The target is the putative MazG catalytic core domain-containing NTP pyrophosphohydrolase from Sphaerotilaceae.

Target sequence: MATNYTAKQLCELAAELDAMAEALPVDAPGGEGKEYYKWCQALGGAASNLRLMAVQDIMADTSDPLSEIILATSEAKRTIARLKKFTRSVELIGDVLLLSTVIWLRKWSLVSPTFKELRADLKG

Starting binder sequence: GLSPKEIIKLKKKLIMDASEDALEEYMKAYEKAMEEIQKAVNEVDEKGGEPSSEEIKELKKKVMKILKKLMDKKMKIQKKLKKEIEKILDIN

The two are predicted to dock like this:
Amino acid sequence: MATNYTAKQLCELAAELDAMAEALPVDAPGGEGKEYYKWCQALGGAASNLRLMAVQDIMADTSDPLSEIILATSEAKRTIARLKKFTRSVELIGDVLLLSTVIWLRKWSLVSPTFKELRADLKG
Amino acid sequence: GLSPKEIIKLKKKLIMDASEDALEEYMKAYEKAMEEIQKAVNEVDEKGGEPSSEEIKELKKKVMKILKKLMDKKMKIQKKLKKEIEKILDIN
């Protein structure tokens, strides 16, 4: 089953990854701030990859609409910003990094199970 | 010695050369990291069927470890380049 991942939607997901990077508390004390800074860099790289991909619409062999992934990524960003809990933040960052990676590599069979992990981690 | 104009021209060339070397070093590390990520993703994908939650969690850990190592290298390359530029700017 296939869905259309439009160039506009890919750019929107990239923007959510950039916004997530901007929301990370890089001034956190101890080593957490340094770790957040590294994840900022990784999120920026993922956003750049999605923008390179967004030169055209893509028929994605997955039933998960990119609009739902964008909404969940935005929710993850807001959850990180509200809670500022390092362990929870790293789990959510990892979920969106893996999800964007499997999309970028066009590994469509991995999108749904990766998205399920993001949804599960958003619940708590 | 060199005139002030010649010193500025030298500094610009040396900064550009150092920046190009830093970029090349990073791109090699980036390419290796992407190859490792693609291999890890392919290993899960090639098993067929829908991966379990445990398989996805393990893939997430592998990808995050690779990305963290790459970011560590990027930061070291940036620190080295910053020190080189500071030395170049002090040339008289």

All the structures and binding effects described here are computed predictions, not measurements.

What happens when the binder's Lys57, which lies against the target's Glu117, becomes Glu? The predicted effect is negative, and the starting design remains the template, the best design so far, on which each trial builds. The variant has no reliable modelled position on the target. A likely reason is that a negative charge now sits beside Glu117, where a positive one was welcome.

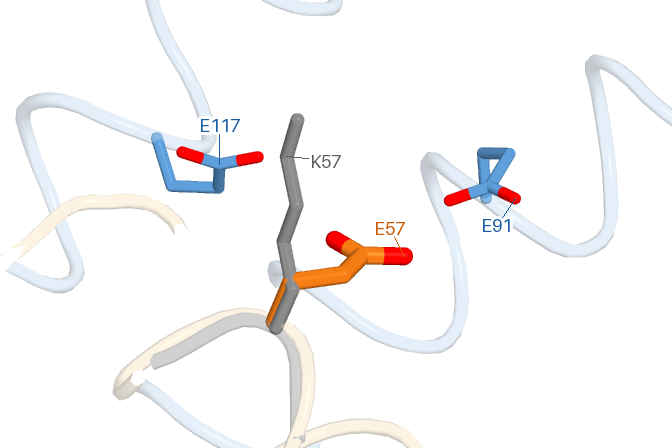
Lys57 to Glu near target Glu91 and Glu117, with the old side chain gray, the new one orange and target residues blue. Dashes in these pictures mark polar contacts in a single prediction; the description keeps to bonds found in a majority of the models.

How does the binder fare with Lys12 to Asn and Met71 to Glu? Lys12 has no lasting target contact, while Met71, in the binder's second helix, rests on target Lys38, Gln41 and Ala42. The pair comes out ahead in the prediction and joins the template. Asn12 stays off the interface, and Glu71 keeps Lys38 and Gln41 but leaves Ala42. An acid may suit the neighborhood of Lys38, though no salt bridge appears and neither substitution is tested alone.

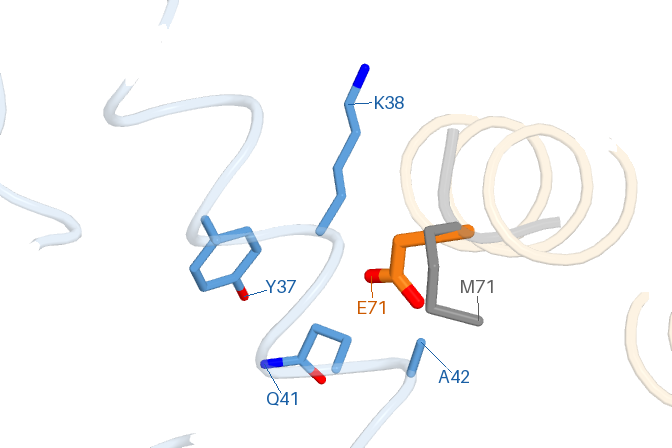
Met71 to Glu beside target Tyr37, Lys38, Gln41 and Ala42.

What does Met64 to Phe do, where the methionine nestles against target Trp39, Val90 and Gly94? It is predicted to diminish binding sharply. The ring keeps Trp39 and Val90 and reaches Ile93 and Leu97, but loses Gly94. Although both side chains are hydrophobic, this spot probably fits a slender, flexible chain better than a rigid ring.

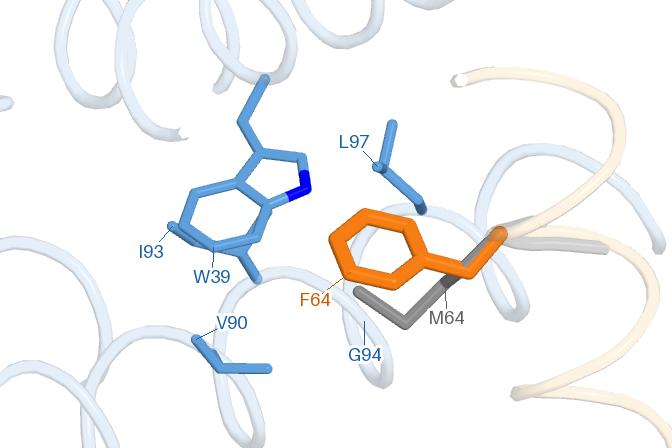
Met64 to Phe among target Trp39, Val90, Ile93, Gly94 and Leu97.

What about Leu59 to Phe, Leu67 to Val and Glu71 to Lys together? On the target, Leu59 meets Leu98, Leu67 grazes Leu97, and Glu71 lies along Lys38 and Gln41. The variant scores far below the template and cannot be placed with confidence. Reshaped hydrophobic contacts or a positive charge beside Lys38 could each contribute.

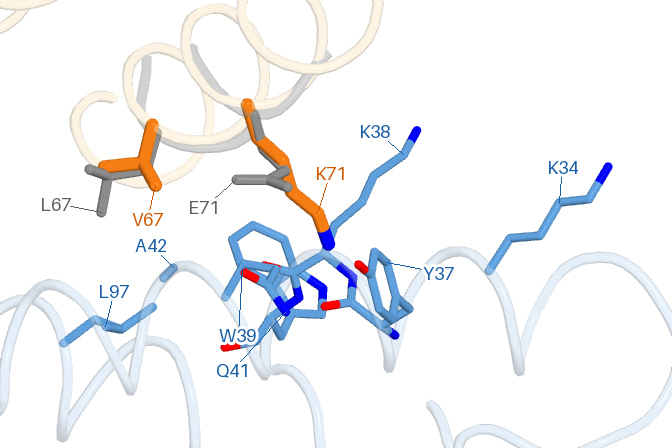
Glu71 to Lys and Leu67 to Val, overlaid on the earlier design's pose near target Lys38, Gln41 and Leu97.

Where do Lys60 to His, Met64 to Ile and Glu71 to Gln lead? Lys60 forms salt bridges with target Glu91, Asp95 and Asp121 and leans on Gly94 and Asp95. Met64 touches target Trp39, Val90 and Gly94, and Glu71 touches Lys38 and Gln41. The predicted effect is strongly negative, with no dependable bound arrangement. Histidine is shorter than lysine and mostly uncharged, so it plausibly serves the acidic cluster poorly, although the other substitutions may share the blame.

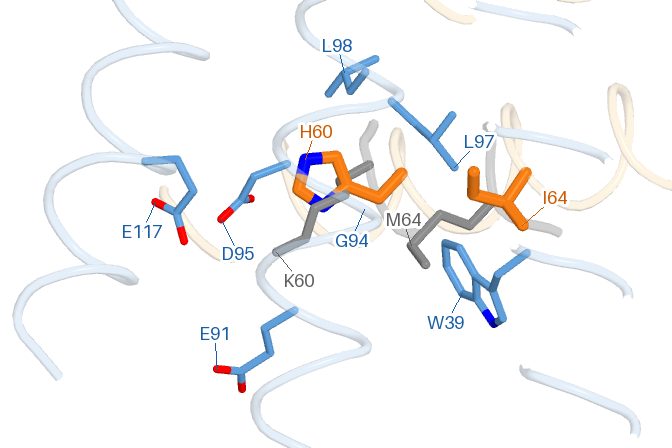
Lys60 to His and Met64 to Ile near target Trp39, Glu91, Gly94 and Asp95.

How much do Asn42 to Gln and Ile56 to Leu matter? Asn42, in the first helix, hydrogen-bonds to the target's loop residue Lys107, and Ile56 sits against target Pro113 and Glu117. The pair comes out far behind in the prediction. Gln42 preserves the hydrogen bond, but Leu56 retains only Pro113, and the binder's Val63 loses target Leu98. Isoleucine's branching near the backbone may help seat the second helix, though Gln42 cannot be ruled out as a cause.

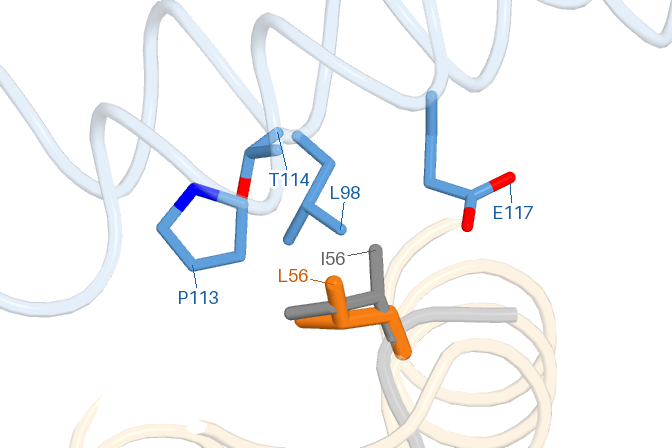
Ile56 to Leu near target Leu98, Pro113, Thr114 and Glu117.

What follows from Val41 to Ile and Asn42 to Ile? Val41 contacts target Leu105 and Lys107, next to the hydrogen bond from Asn42 to Lys107. This variant scores below the template. Ile41 trades Leu105 for Leu110, Ile42 only brushes Lys107, and the binder's distant Glu71 loses target Lys38. Isoleucine's side chain cannot hydrogen-bond, which may account for part of the decline.

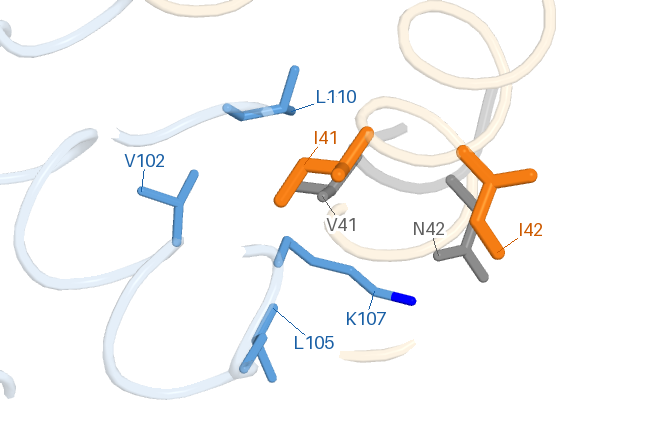
Val41 to Ile and Asn42 to Ile beside target Leu105, Lys107 and Leu110.

What is the effect of Asp72 to Ser, given the salt bridge between Asp72 and target Lys38? The prediction is about level, and the template keeps Asp72. Ser72 hydrogen-bonds to the same lysine, while the binder's Glu50 slips away from target Pro113. A small polar partner seems enough for Lys38 here.

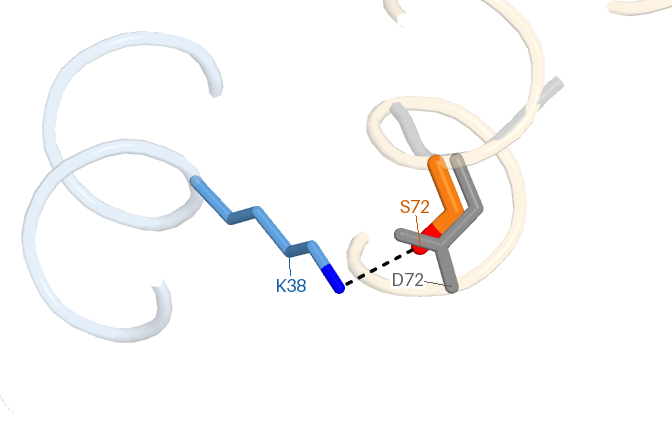
Asp72 to Ser beside target Lys38.

How do Gln38 to Arg and Glu71 to Arg compare with the template? The binder's Gln38 rests on target Leu105, and Glu71 on target Lys38 and Gln41. Together they are predicted to diminish binding. Arg71 adds Tyr37 to its neighbors, but Arg38 hardly reaches Leu105 and the binder's Val63 loses Leu98. Both the looser packing and repulsion between Arg71 and target Lys38 are plausible costs.

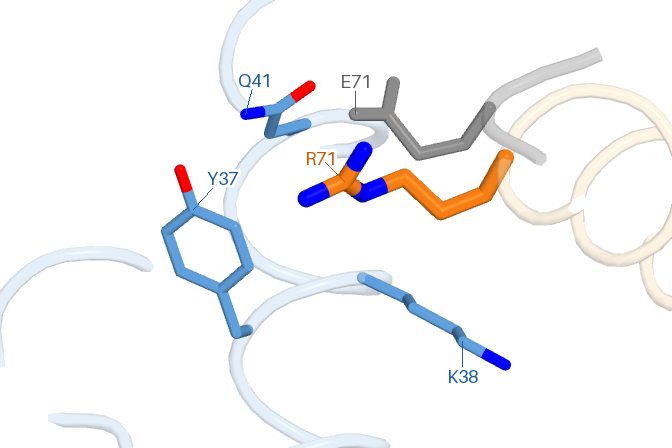
Glu71 to Arg beside target Tyr37, Lys38 and Gln41.

What changes with Tyr30 to Phe? Tyr30 hydrogen-bonds to target Asn49 in the starting design and touches it only lightly in the template. The predicted effect is negative. Phe30 holds no consistent target contact, and the binder's Glu71 loses target Lys38. Since only a hydroxyl is removed, that group probably helps anchor this edge of the interface.

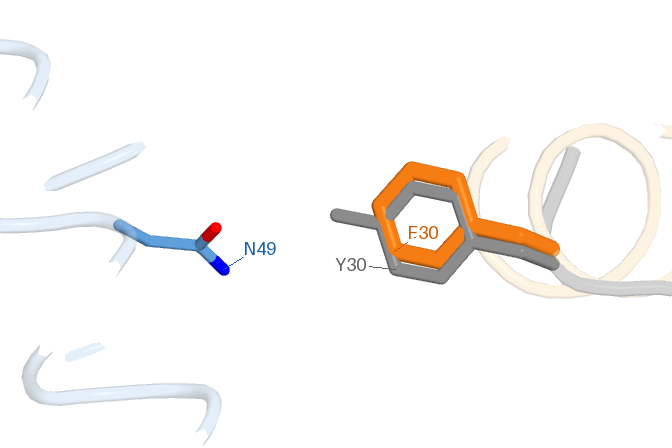
Tyr30 to Phe near target Asn49.

What if Asn42 to Glu accompanies Lys60 to Met? Asn42 has its hydrogen bond to target Lys107, and Lys60 its salt bridges to Glu91, Asp95 and Asp121. The design comes out behind in the prediction. Glu42 gains a salt bridge to Lys107, while Met60 merely lies against Gly94 and Leu98. The binder's Met64 picks up target Ile93, but its Gln38 and Val63 lose Leu105 and Leu98. The new charge pair probably cannot repay leaving the acidic cluster without a partner.

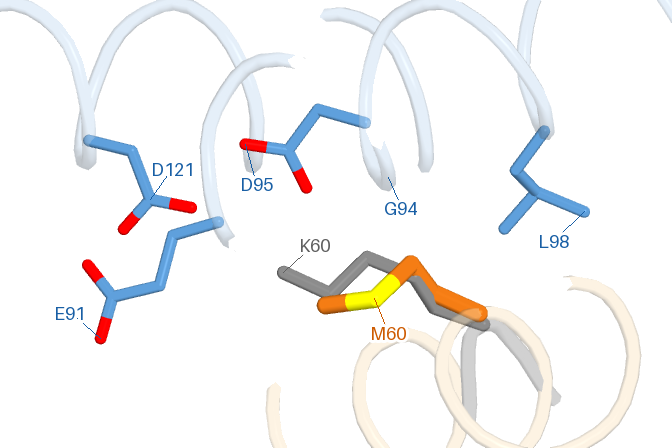
Lys60 to Met among target Glu91, Gly94, Asp95, Leu98 and Asp121.

What comes of Ile37 to Lys with Glu71 to Tyr? Ile37 skims target Thr101 and Leu105, and Glu71 contacts Lys38 and Gln41. The variant scores about even with the template, which stays as it is. Lys37 settles against Thr101, Tyr71 covers Lys38, Gln41 and Ala42, and the binder's Val63 loses Leu98. Position 71 apparently does not require an acid, although opposing effects could be cancelling.

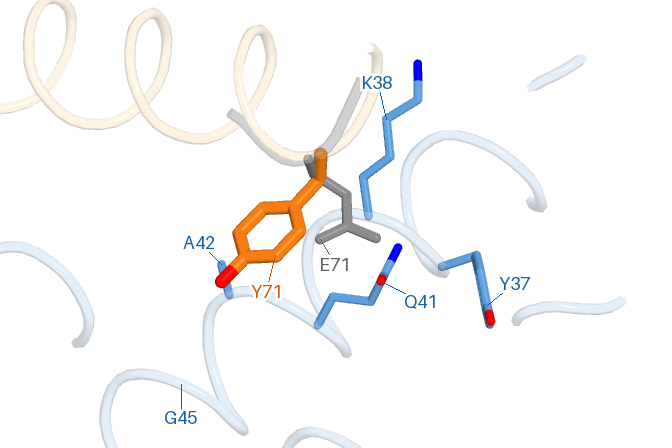
Glu71 to Tyr near target Tyr37, Lys38, Gln41 and Ala42.

How does the prediction respond to Val41 to Leu, Pro51 to Val and Lys60 to Trp? Val41 meets target Leu105 and Lys107, Pro51 in the binder's loop meets Leu110 and Pro113, and Lys60 pairs with the acidic cluster. The trio scores far below the template, and its placement is uncertain. A bulky, neutral ring among acids is a likely cause, and losing proline may also loosen the loop.

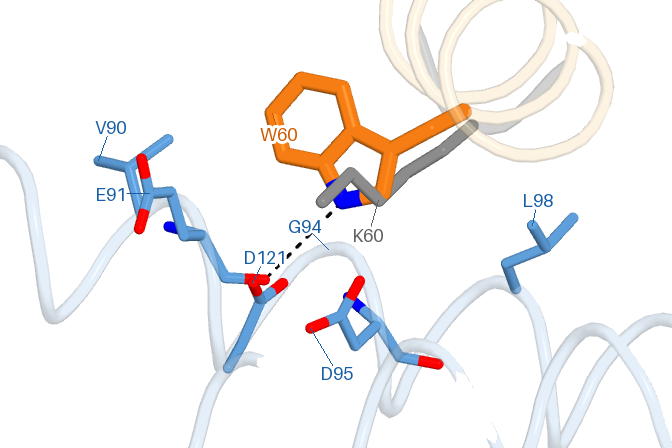
Lys60 to Trp near target Glu91, Gly94, Asp95 and Asp121.

What results from Asp45 to Phe, Leu59 to Phe and Glu71 to Arg? Asp45 hydrogen-bonds to target Ser109, Leu59 lies against Leu98, and Glu71 against Lys38 and Gln41. The predicted effect is strongly negative, and no trustworthy complex emerges. Phe45 cannot supply the hydrogen bond, Phe59 may crowd Leu98, and Arg71 brings like charges together, but their shares cannot be separated.

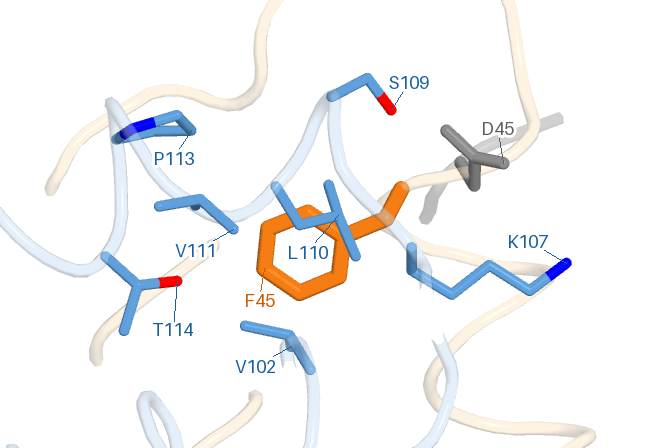
Asp45 to Phe, overlaid on the earlier design's pose near target Lys107, Ser109, Leu110 and Pro113.

What about Asp17 to Tyr, at a first-helix position with no regular target contact? It is predicted to boost binding and is carried into the template. Tyr17 makes no sustained contact either, so the interface does not explain the gain. An effect on the binder's own helix or net charge is possible.

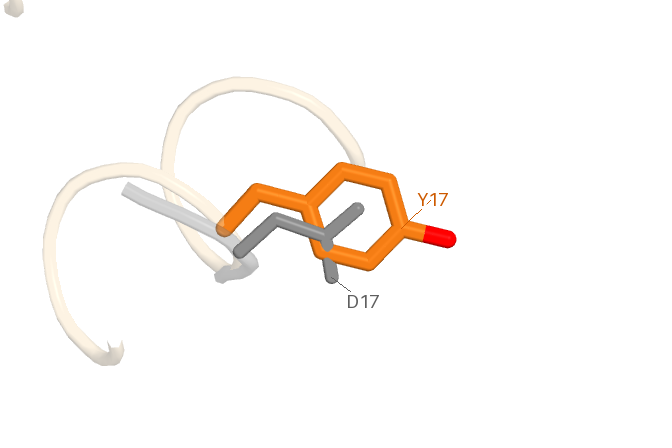
Asp17 to Tyr, with no target residue close enough to be drawn.

How do Ser53 to Asn, Leu59 to Val and Glu71 to Asp work together? Ser53 hydrogen-bonds to target Glu117, Leu59 touches Leu98, and Glu71 touches Lys38 and Gln41. They come out far behind in the prediction, with no well-defined position on the target. Val59 and Asp71 may be too short for their partners, and Asn53 may misalign the hydrogen bond. Keeping the charge at 71 does not rescue this combination.

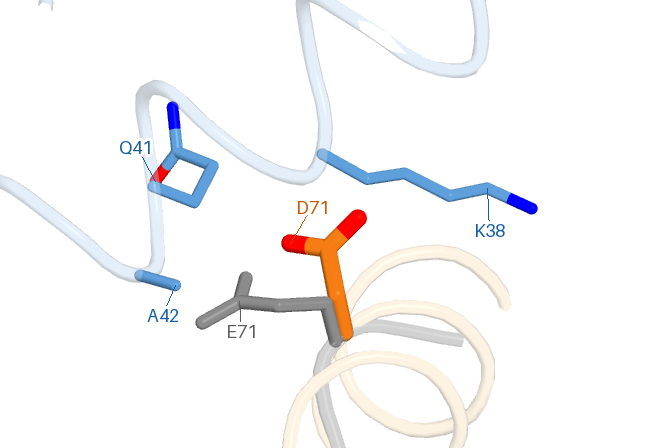
Glu71 to Asp beside target Lys38, Gln41 and Ala42.

What do Ile8 to Tyr, Lys68 to His and Lys74 to Tyr bring? Ile8 is off the interface, Lys68 forms a salt bridge with target Glu35 and leans on Trp39, and Lys74 just reaches Gln41. The predicted effect is positive, and all three enter the template. Tyr8 remains away from the target, His68 hydrogen-bonds to Glu35 and fits against Glu35, Lys38 and Trp39, and Tyr74 rests on Gln41. The binder's Tyr30 regains its hydrogen bond to Asn49, Glu71 reaches Ala42, and Asp72 draws against Lys38. The rings may offer broader surfaces and less positive charge near target Lys38, though no single substitution can be credited.

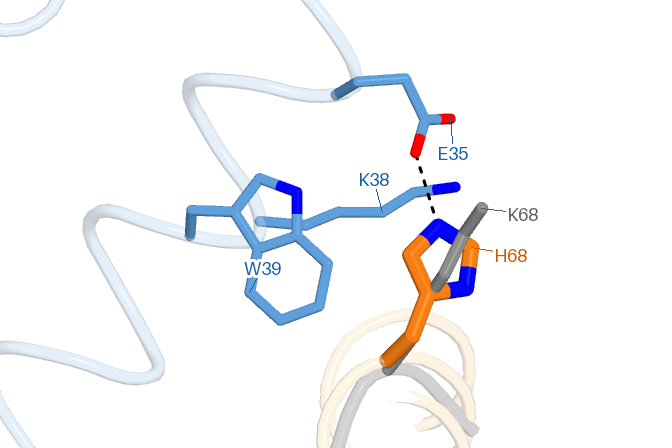
Lys68 to His among target Glu35, Lys38 and Trp39.

What happens with Ile56 to Tyr and Asp72 to Gln? Ile56 contacts target Pro113 and Glu117, and Asp72 presses against Lys38 and forms a salt bridge with it. The pair is predicted to diminish binding greatly, leaving the bound arrangement unresolved. Because position 72 tolerated losing its charge to serine, crowding by Tyr56 is the likelier cause, although Gln72 is untested alone.

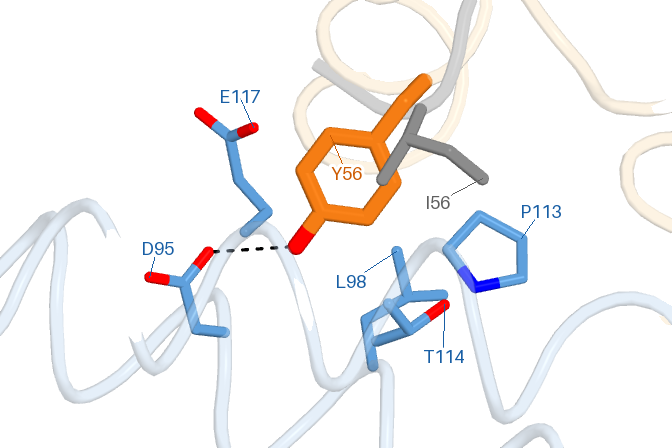
Ile56 to Tyr near target Asp95, Leu98, Pro113 and Glu117.

The best design carries Ile8 to Tyr, Lys12 to Asn, Asp17 to Tyr, Lys68 to His, Met71 to Glu and Lys74 to Tyr. It scores far above the starting design in the prediction, with a confidently modelled interface.

Final binder sequence: GLSPKEIYKLKNKLIMYASEDALEEYMKAYEKAMEEIQKAVNEVDEKGGEPSSEEIKELKKKVMKILHKLEDKYMKIQKKLKKEIEKILDIN

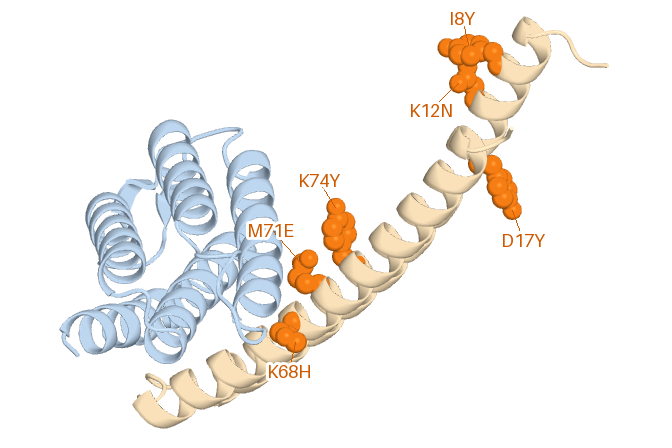
The whole final complex, with the target pale blue, the binder pale orange and side chains that differ from the start as orange spheres.

For this target, the predictions favor a second helix that offers positive charge to the acidic patch: binder Lys60 to target Glu91, Asp95 and Asp121, and Lys57 beside Glu117, where Ser53 adds a hydrogen bond. They favor closely fitting hydrophobic chains around it, with flexible Met64 against target Trp39, Val90 and Gly94, Ile56 against Pro113, and Leu59 and Val63 against Leu98. Around target Glu35, Lys38 and Gln41, they favor the combination of His68, Glu71 and Tyr74, with a small polar residue at 72. On the first helix, they favor keeping the hydrogen bonds from Tyr30, Asn42 and Asp45 to target Asn49, Lys107 and Ser109, with compact Val41 against Leu105.

The clearest things to avoid, each predicted to hurt on its own, are an acid at binder position 57, a phenyl ring at 64 and loss of the hydroxyl at 30. Evidence from combined substitutions also argues against removing the charge at 60, reshaping 56 or 59, and placing a positive charge at 71.